Side-chain choices in a nanobody against a single-stranded DNA-binding protein

The target is a single-stranded DNA-binding protein, or possibly one domain of it.

Target sequence: MKYIVSRIERVKKEGKAKETGNPYSLDFTNITVLVPVSDTDQYGSKETTYQYGSADNFAKLDALRGKLPCEVEMDLGIEMDKYGNPKTVFTDVKLPQAIKA

Starting nanobody: QVQLQESGGGLVQPGGSLRLSCAASGFTSSIVDMRWYRQAPGEEREFVAFIIVSSGSTNYADSVKGRFTISRDNGKNTLYLQMNSLKPEDTAVYFCVATDLLLDESWGQGTQVTVSS

Modelled complex:
């Protein structure tokens, strides 16, 4: 399906949680899309963020630099978290040939 | 708002089959995934099955793999759960759930499935 992508973010970070001191490791790519909204109390667009694999996937999207917001064809898929709960994610990003890097 | 209505629950003997249906109405074009959850008395809700609307991709809880099949009519607003080889531990209220692109969930009222000899 086609989505209006507004932001792409690489998150690759290690450290300790501010509140607990526990070590953490973050390793993912986020894709934020614009979703039109219109109801009694609002109109315009909201942002929704889905993961797109690991931080390594960020470089696969480099052809989009300087072109956002733009329409991108992407697929939704299913990942299971460590507790067995399903999570909807982007799985495939199909870049137009004109913006291939 | 998406509105969901489940049907097809009932009493069945172990080893039997049931087919649950979930009719979706309202703003169904915004739905990106649909799911079945279940809840037995005194238990937390448990994931059962998941389907992505656009691709038809599915996933299942380990406890039901090979016995249950989630499906929907292509281009239609009906979700199904085919439940085969039913066991007493499958006894629960089964809920249909739809999620839109904003990650907002809509839940049905649930339908009772009882597996008892």
């Amino acid at each position: 399906m086609k989505y209006i992508v507004s932001r792409i973010e690489r998150v690759k970070k290690e450290g300790k949680a501010k509140e607990t001191g526990n070590p953490y490791s973050l390793d993912f790519t986020n894709i934020t899309v614009l979703v039109p909204v219109s109801d009694t109390d609002q109109y315009g667009s909201k942002e929704t963020t889905y993961q797109y694999g690991s931080a390594d996937n960020f470089a696969k999207l480099d052809a989009l630099r300087g072109k956002l917001p733009c329409e991108v064809e992407m697929d939704l898929g299913i990942e299971m978290d460590k507790y067995g709960n399903p999570k909807t994610v982007f799985t495939d990003v199909k870049l137009p040939q004109a913006i291939k890097a | 708002q998406v509105q969901l209505q489940e049907s097809g629950g009932g009493l069945v003997q172990p080893g039997g089959s049931l087919r649950l249906s979930c009719a979706a109405s309202g703003f169904t074009s915004s739905i990106v995934d649909m799911r079945w959850y279940r809840q037995a008395p005194g238990e937390e809700r448990e994931f059962v099955a998941f389907i992505i609307v656009s691709s038809g991709s599915t996933n299942y809880a380990d406890s039901v793999k090979g016995r249950f099949t989630i499906s929907r009519d292509n281009g239609k607003n009906t979700l199904y759960l085919q439940m085969n080889s039913l066991k007493p531990e499958d006894t629960a209220v089964y809920f249909c759930v739809a999620t839109d692109l904003l990650l907002d969930e809509s839940w049905g009222q649930g339908t009772q499935v009882t597996v008892s000899s």

The site lies mostly on strands and includes the target's Y3, V35 to V37, K46 to Y50, L76 to I78, M80 and N85 to T88. Numbering runs sequentially along each chain rather than by an antibody scheme. All structures and binding changes here are computed, and none is measured in the lab. Each variant is built on and compared with the working design, the best so far, and replacements are always in the nanobody.

Q: What does V32F/D33M in CDR1 do?

A: Predicted binding is much weaker. Originally V32 rests against the target's L76 and D33 hydrogen-bonds to its T88, whereas the variant cannot be placed reliably. Added bulk or loss of the polar partner could be responsible.

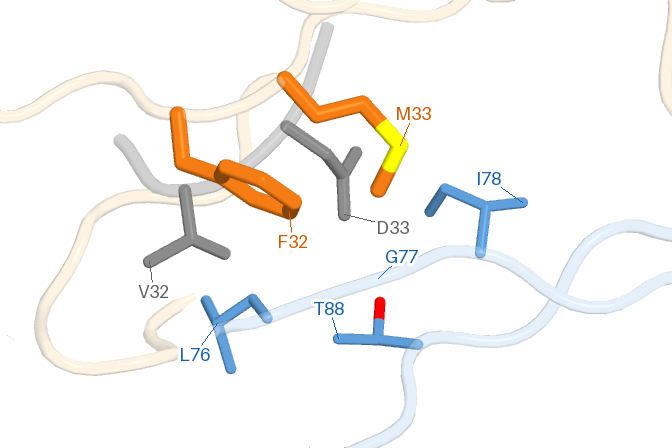
V32F/D33M near the target's L76 and T88, with old side chains gray, new ones orange and target residues blue. Only one of the repeated predictions is pictured each time, with dashes for its possible hydrogen bonds; the discussion ignores those that don't recur across predictions.

Q: How does S30P/I52L, spanning CDR1 and CDR2, fare?

A: It is expected to enhance affinity and becomes the working design. Position 30 makes no lasting contact before or after. I52 lies along the target's L76, G77 and I78, while L52 keeps only G77. The nanobody's R35 gains a hydrogen bond to the backbone of target P86, but its L101 loses contacts. Proline may stiffen CDR1, though neither replacement can be credited alone.

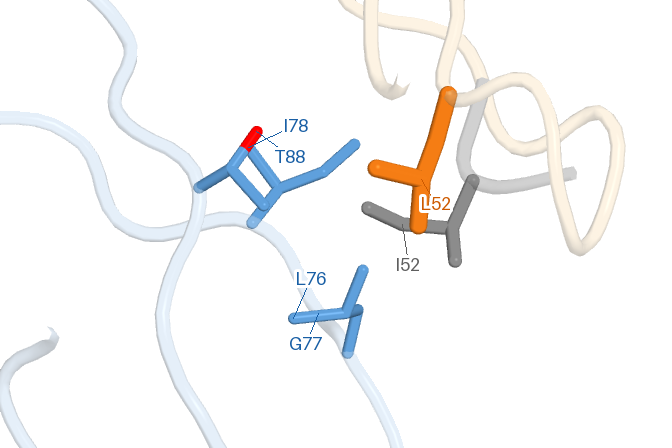
I52L beside the target's L76, G77, I78 and T88.

Q: What follows from L52H/L102W, in CDR2 and CDR3?

A: Predicted binding falls sharply. H52 leaves the target's G77 to hydrogen-bond with its D75, and W102 keeps target V35 but trades V37 and K46 for P36. The nanobody shifts, losing the bond from its D33 to target T88. The larger rings may not fit the earlier arrangement.

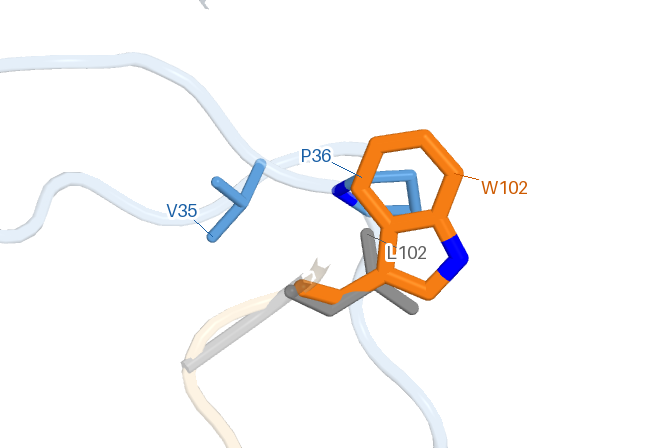
L102W near the target's V35 and P36, with the old binder overlaid on the new pose.

Q: What about L103T in CDR3?

A: Predicted binding is essentially unchanged, so leucine stays. Threonine keeps leucine's contact with the target's Y50 but gives up T48, while the nanobody's L101 regains target Y3 and a backbone hydrogen bond to T48. A large hydrophobic side chain seems unnecessary here.

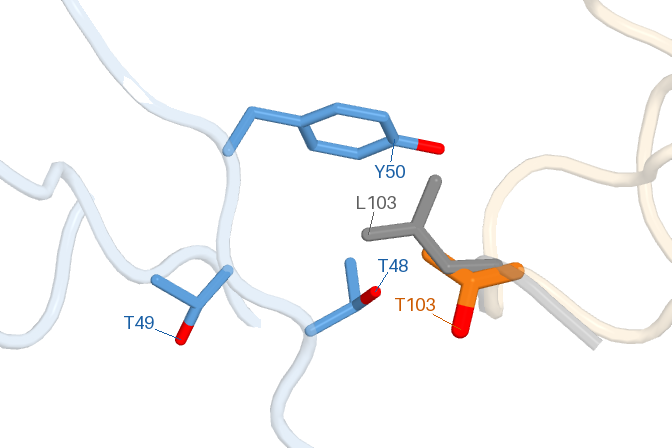
L103T beside the target's T48, T49 and Y50.

Q: What happens with L101M/L102M in CDR3?

A: The pair is expected to reduce affinity greatly. Both leucines touch the target's V35, with L101 also backbone-bonded to target Y50 and L102 reaching V37 and K46. With methionines, no dependable placement emerges, suggesting that hydrophobicity alone is insufficient and shape matters.

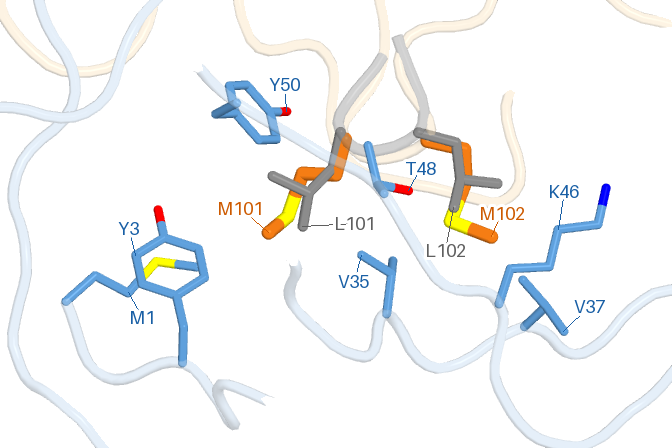
L101M/L102M overlaid on the earlier pose, near the target's V35, V37, K46 and Y50.

Q: How does T28N/F50Y, in CDR1 and CDR2, compare?

A: Predicted binding is far weaker. The nanobody's Y50 keeps phenylalanine's contacts with target I78 and P86 and adds a hydrogen bond to T88. However, its R35 loses target P86, and N28 only grazes target D39, which threonine rested against. The extra bond evidently does not compensate.

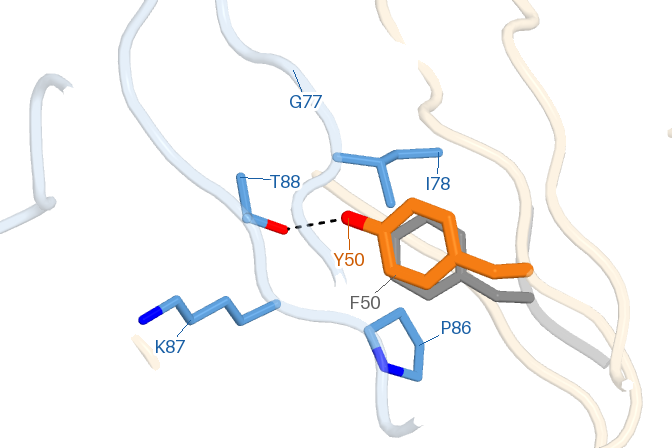
F50Y near the target's I78, P86 and T88.

Q: What is the effect of D100M in CDR3?

A: A large loss of affinity is predicted. Both aspartate and methionine merely brush the target's Y50, so contacts do not explain it. Aspartate might help shape the loop.

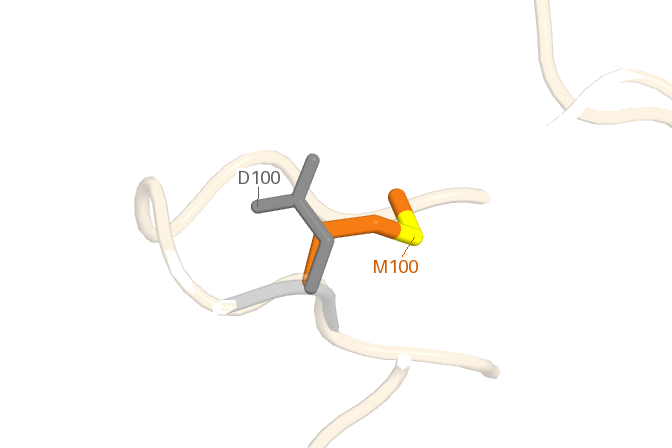
D100M, with no target residue close enough to be drawn.

Q: What does R35S/L52F, in CDR1 and CDR2, do?

A: Modelled binding weakens greatly. In the working design, R35 touches the target's P86 and bonds to its backbone, while L52 meets target G77. The variant's position is uncertain. Serine lacks arginine's reach and phenylalanine adds bulk, and either could matter.

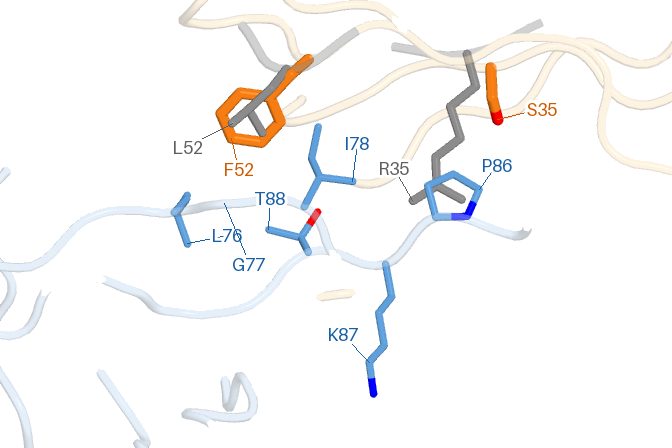
R35S/L52F near the target's G77, I78 and P86.

Q: How does S29K/L52T, in the same loops, fare?

A: This pair is expected to reduce affinity severely. S29 has no persistent contact to lose, whereas L52 sits against the target's G77. The variant cannot be positioned with confidence, leaving the roles of the added charge and the shorter side chain unresolved.

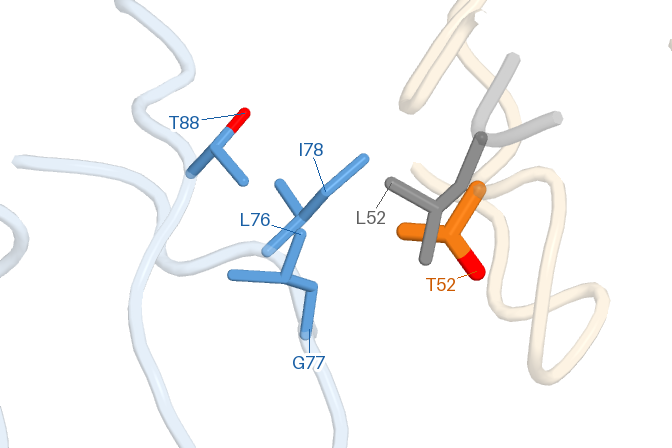
L52T beside the target's L76, G77 and I78.

Q: What results from L103K in CDR3?

A: Predicted binding is stronger, and the working design adopts K103. Lysine gives up leucine's contact with the target's T48, keeps Y50 and hydrogen-bonds to the T49 backbone. A long carbon chain with a polar tip plausibly suits an aromatic ring beside exposed backbone. The nanobody's L101 regains target Y3 and T48, as it does with L103T, while its R35 lets go of target P86.

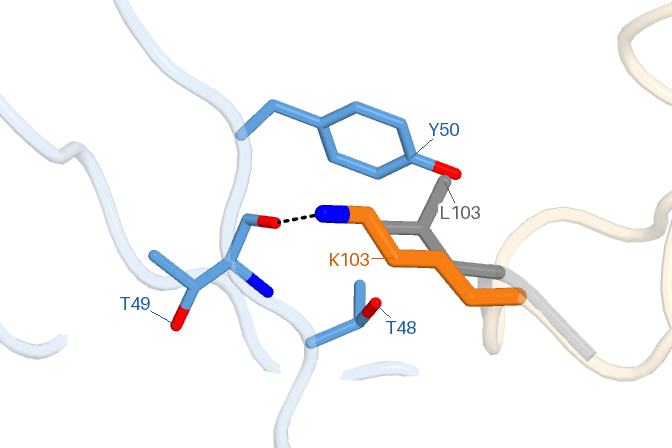
L103K beside the target's T48, T49 and Y50.

Q: What about D100M/L102Q in CDR3?

A: Predicted binding is weaker. Position 100 still only skims the target's Y50, and Q102 keeps leucine's contacts with target V35 and K46. The nanobody's D104 gains a salt bridge to that K46, but its L101 loses the backbone bond to target T48. Since D100M is unfavorable alone, glutamine cannot be singled out.

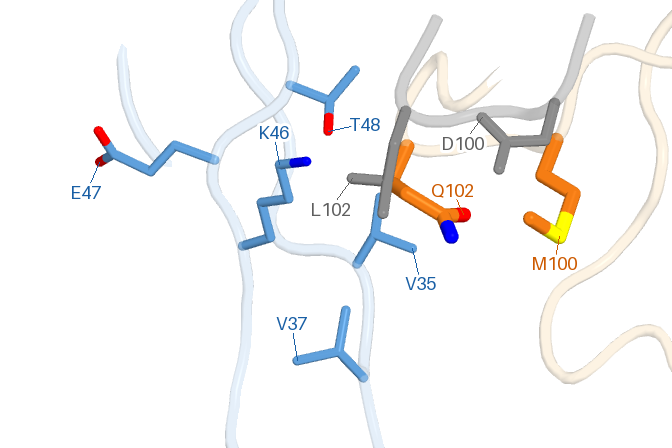
D100M/L102Q, shown with the target's V35, K46 and T48.

Q: What happens with L52Y/S54N in CDR2?

A: Expected affinity drops steeply. In the current working design, L52 lies against the target's L76, G77, I78 and T88. Tyrosine keeps these and adds hydrogen bonds to the G77 and I78 backbone, while position 54 trades a faint touch on target L76 for one on M1. The nanobody's L101 stops pressing against target Y50, so local gains may disturb the fit elsewhere.

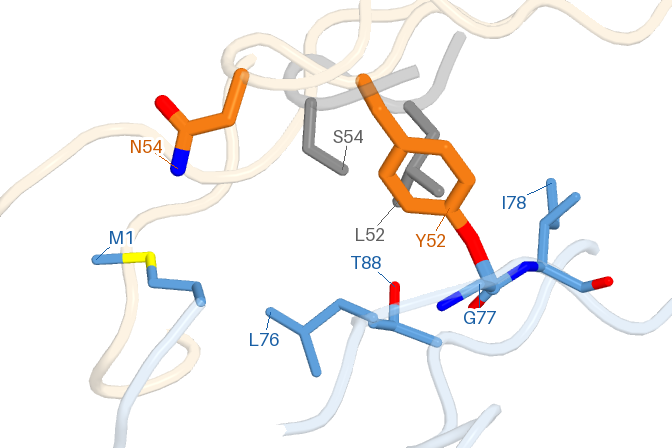
L52Y/S54N near the target's M1, L76, G77 and I78.

Q: What does L52T do by itself?

A: Predicted binding is much weaker. Threonine retains the target's G77 and I78 but loses L76 and T88. Being shorter and more polar than leucine, it probably covers this largely nonpolar patch poorly.

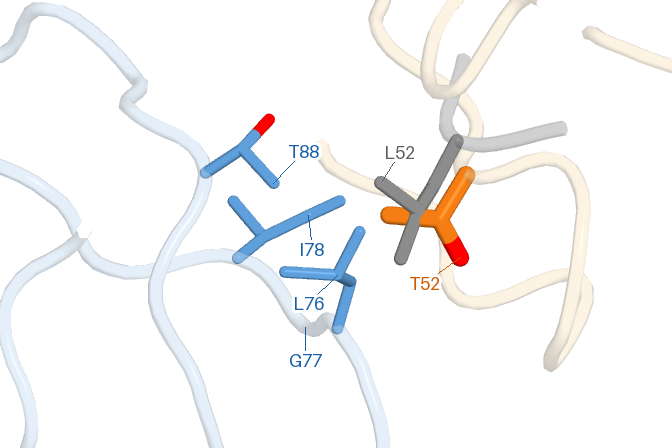
L52T with the target's L76, G77, I78 and T88.

Q: How does S29Y/K103N, in CDR1 and CDR3, compare?

A: It is expected to reduce affinity. Y29 settles against the target's V35 and V37, where serine only grazes V35. N103 keeps lysine's contacts with target T49 and Y50 and adds a hydrogen bond to T48, while the nanobody's L101 loses target Y3. These mostly added contacts do not explain the decline.

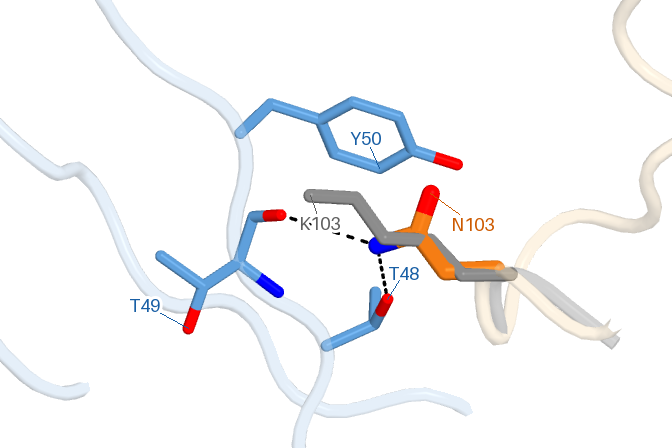
K103N beside the target's T48, T49 and Y50.

Q: What follows from V32A/L102I, in those same loops?

A: Modelled binding weakens. Alanine hardly reaches the target's L76, which valine rests against. I102 keeps leucine's contacts with target V35 and K46, but neighboring L101 no longer presses against target Y3 or Y50. Thinner hydrophobic packing is a plausible cause.

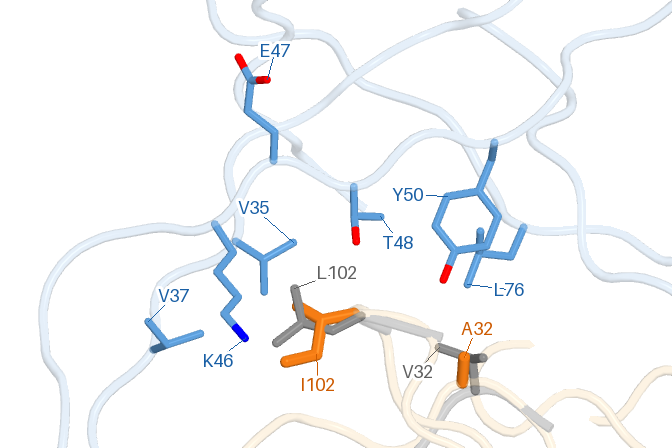
V32A/L102I near the target's V35, K46, Y50 and L76.

Q: What is the effect of S29F/M34E in CDR1?

A: The pair is expected to enhance affinity, and both replacements join the working design. Unlike serine, F29 covers the target's V35 and V37, and the nanobody's L102 gains target T48. Position 34 has no stable contact either way. Covering the valines may help, but Y29 also does so in a variant predicted to be weaker, and E34's share is unknown.

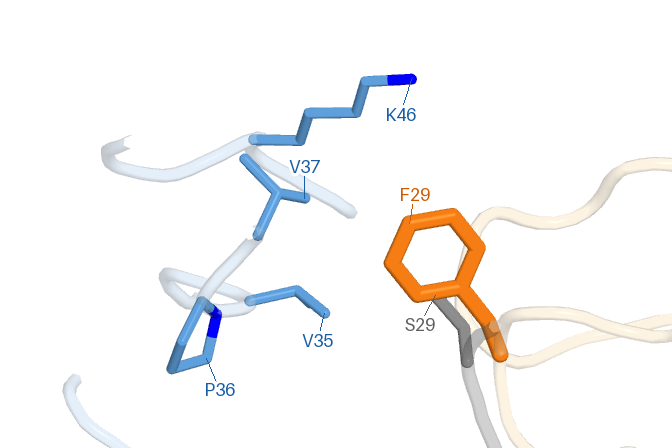
S29F near the target's V35, P36 and V37.

Q: What about S54G in CDR2?

A: Predicted affinity stays about level, and serine is kept. Glycine loses only a marginal contact with the target's L76, so this side chain appears to contribute little.

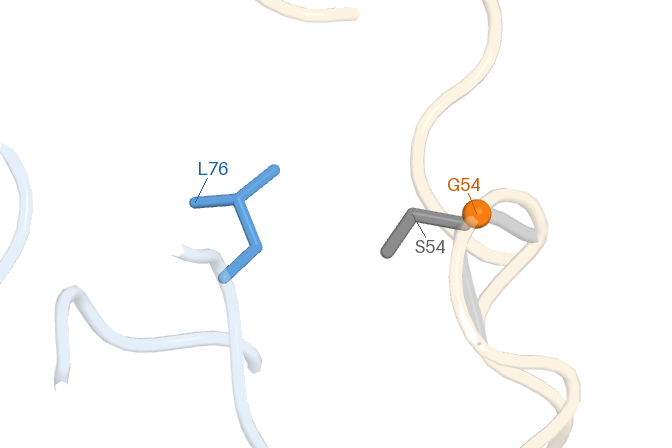
S54G beside the target's L76.

Q: How does V32M/L102H, in CDR1 and CDR3, fare?

A: Predicted binding is far weaker. M32 only skims the target's L76, Y3 and Y50, lacking valine's firm contact with L76. H102 keeps target V35 and K46 but swaps T48 for V37. The nanobody's F29 loses target V35, and despite new framework contacts with target M80 and N85, the rearranged packing seems to fit less well.

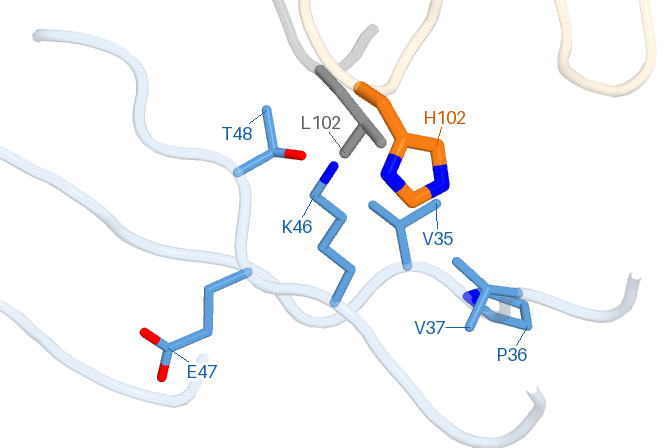
L102H near the target's V35, V37, K46 and T48.

The best design overall carries S29F/S30P/M34E/I52L/L103K. Its predicted binding is much stronger than the starting nanobody's, and its interface is modelled with confidence.

Final nanobody: QVQLQESGGGLVQPGGSLRLSCAASGFTFPIVDERWYRQAPGEEREFVAFILVSSGSTNYADSVKGRFTISRDNGKNTLYLQMNSLKPEDTAVYFCVATDLLKDESWGQGTQVTVSS

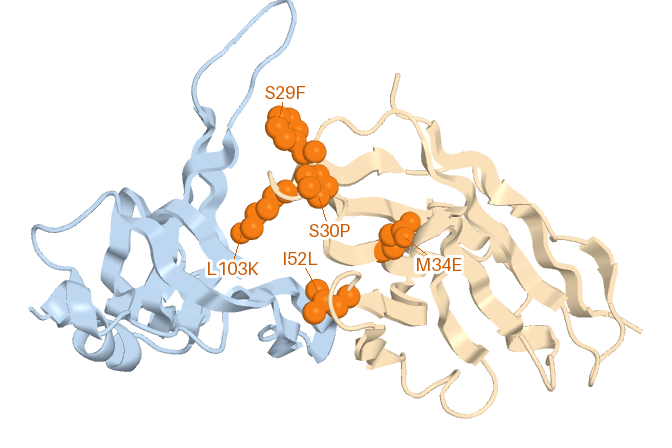
The final complex, with the target pale blue, the binder pale orange and side chains that differ from the start as orange spheres.

The predictions favor nonpolar cover for two target patches. Around the target's V35, V37 and Y50, the nanobody supplies aromatic F29 and aliphatic L101 and L102. Along the target's L76 to I78 and P86, it supplies V32, L52 and the rings of F47 and F50. Polar support comes from the nanobody's D33 bonding to target T88, its L101 backbone bonding to target T48 and Y50, and its long K103 reaching the target's T49 backbone. P30 and E34 come with predicted gains but have no established role.

The clearest replacements to avoid are L52T and D100M, each predicted to be costly alone. Variants with rings at nanobody position 52, or with V32, L101 or L102 replaced, also have weaker predicted binding, though always alongside another change. Extra hydrogen bonds do not by themselves ensure a predicted gain on this target.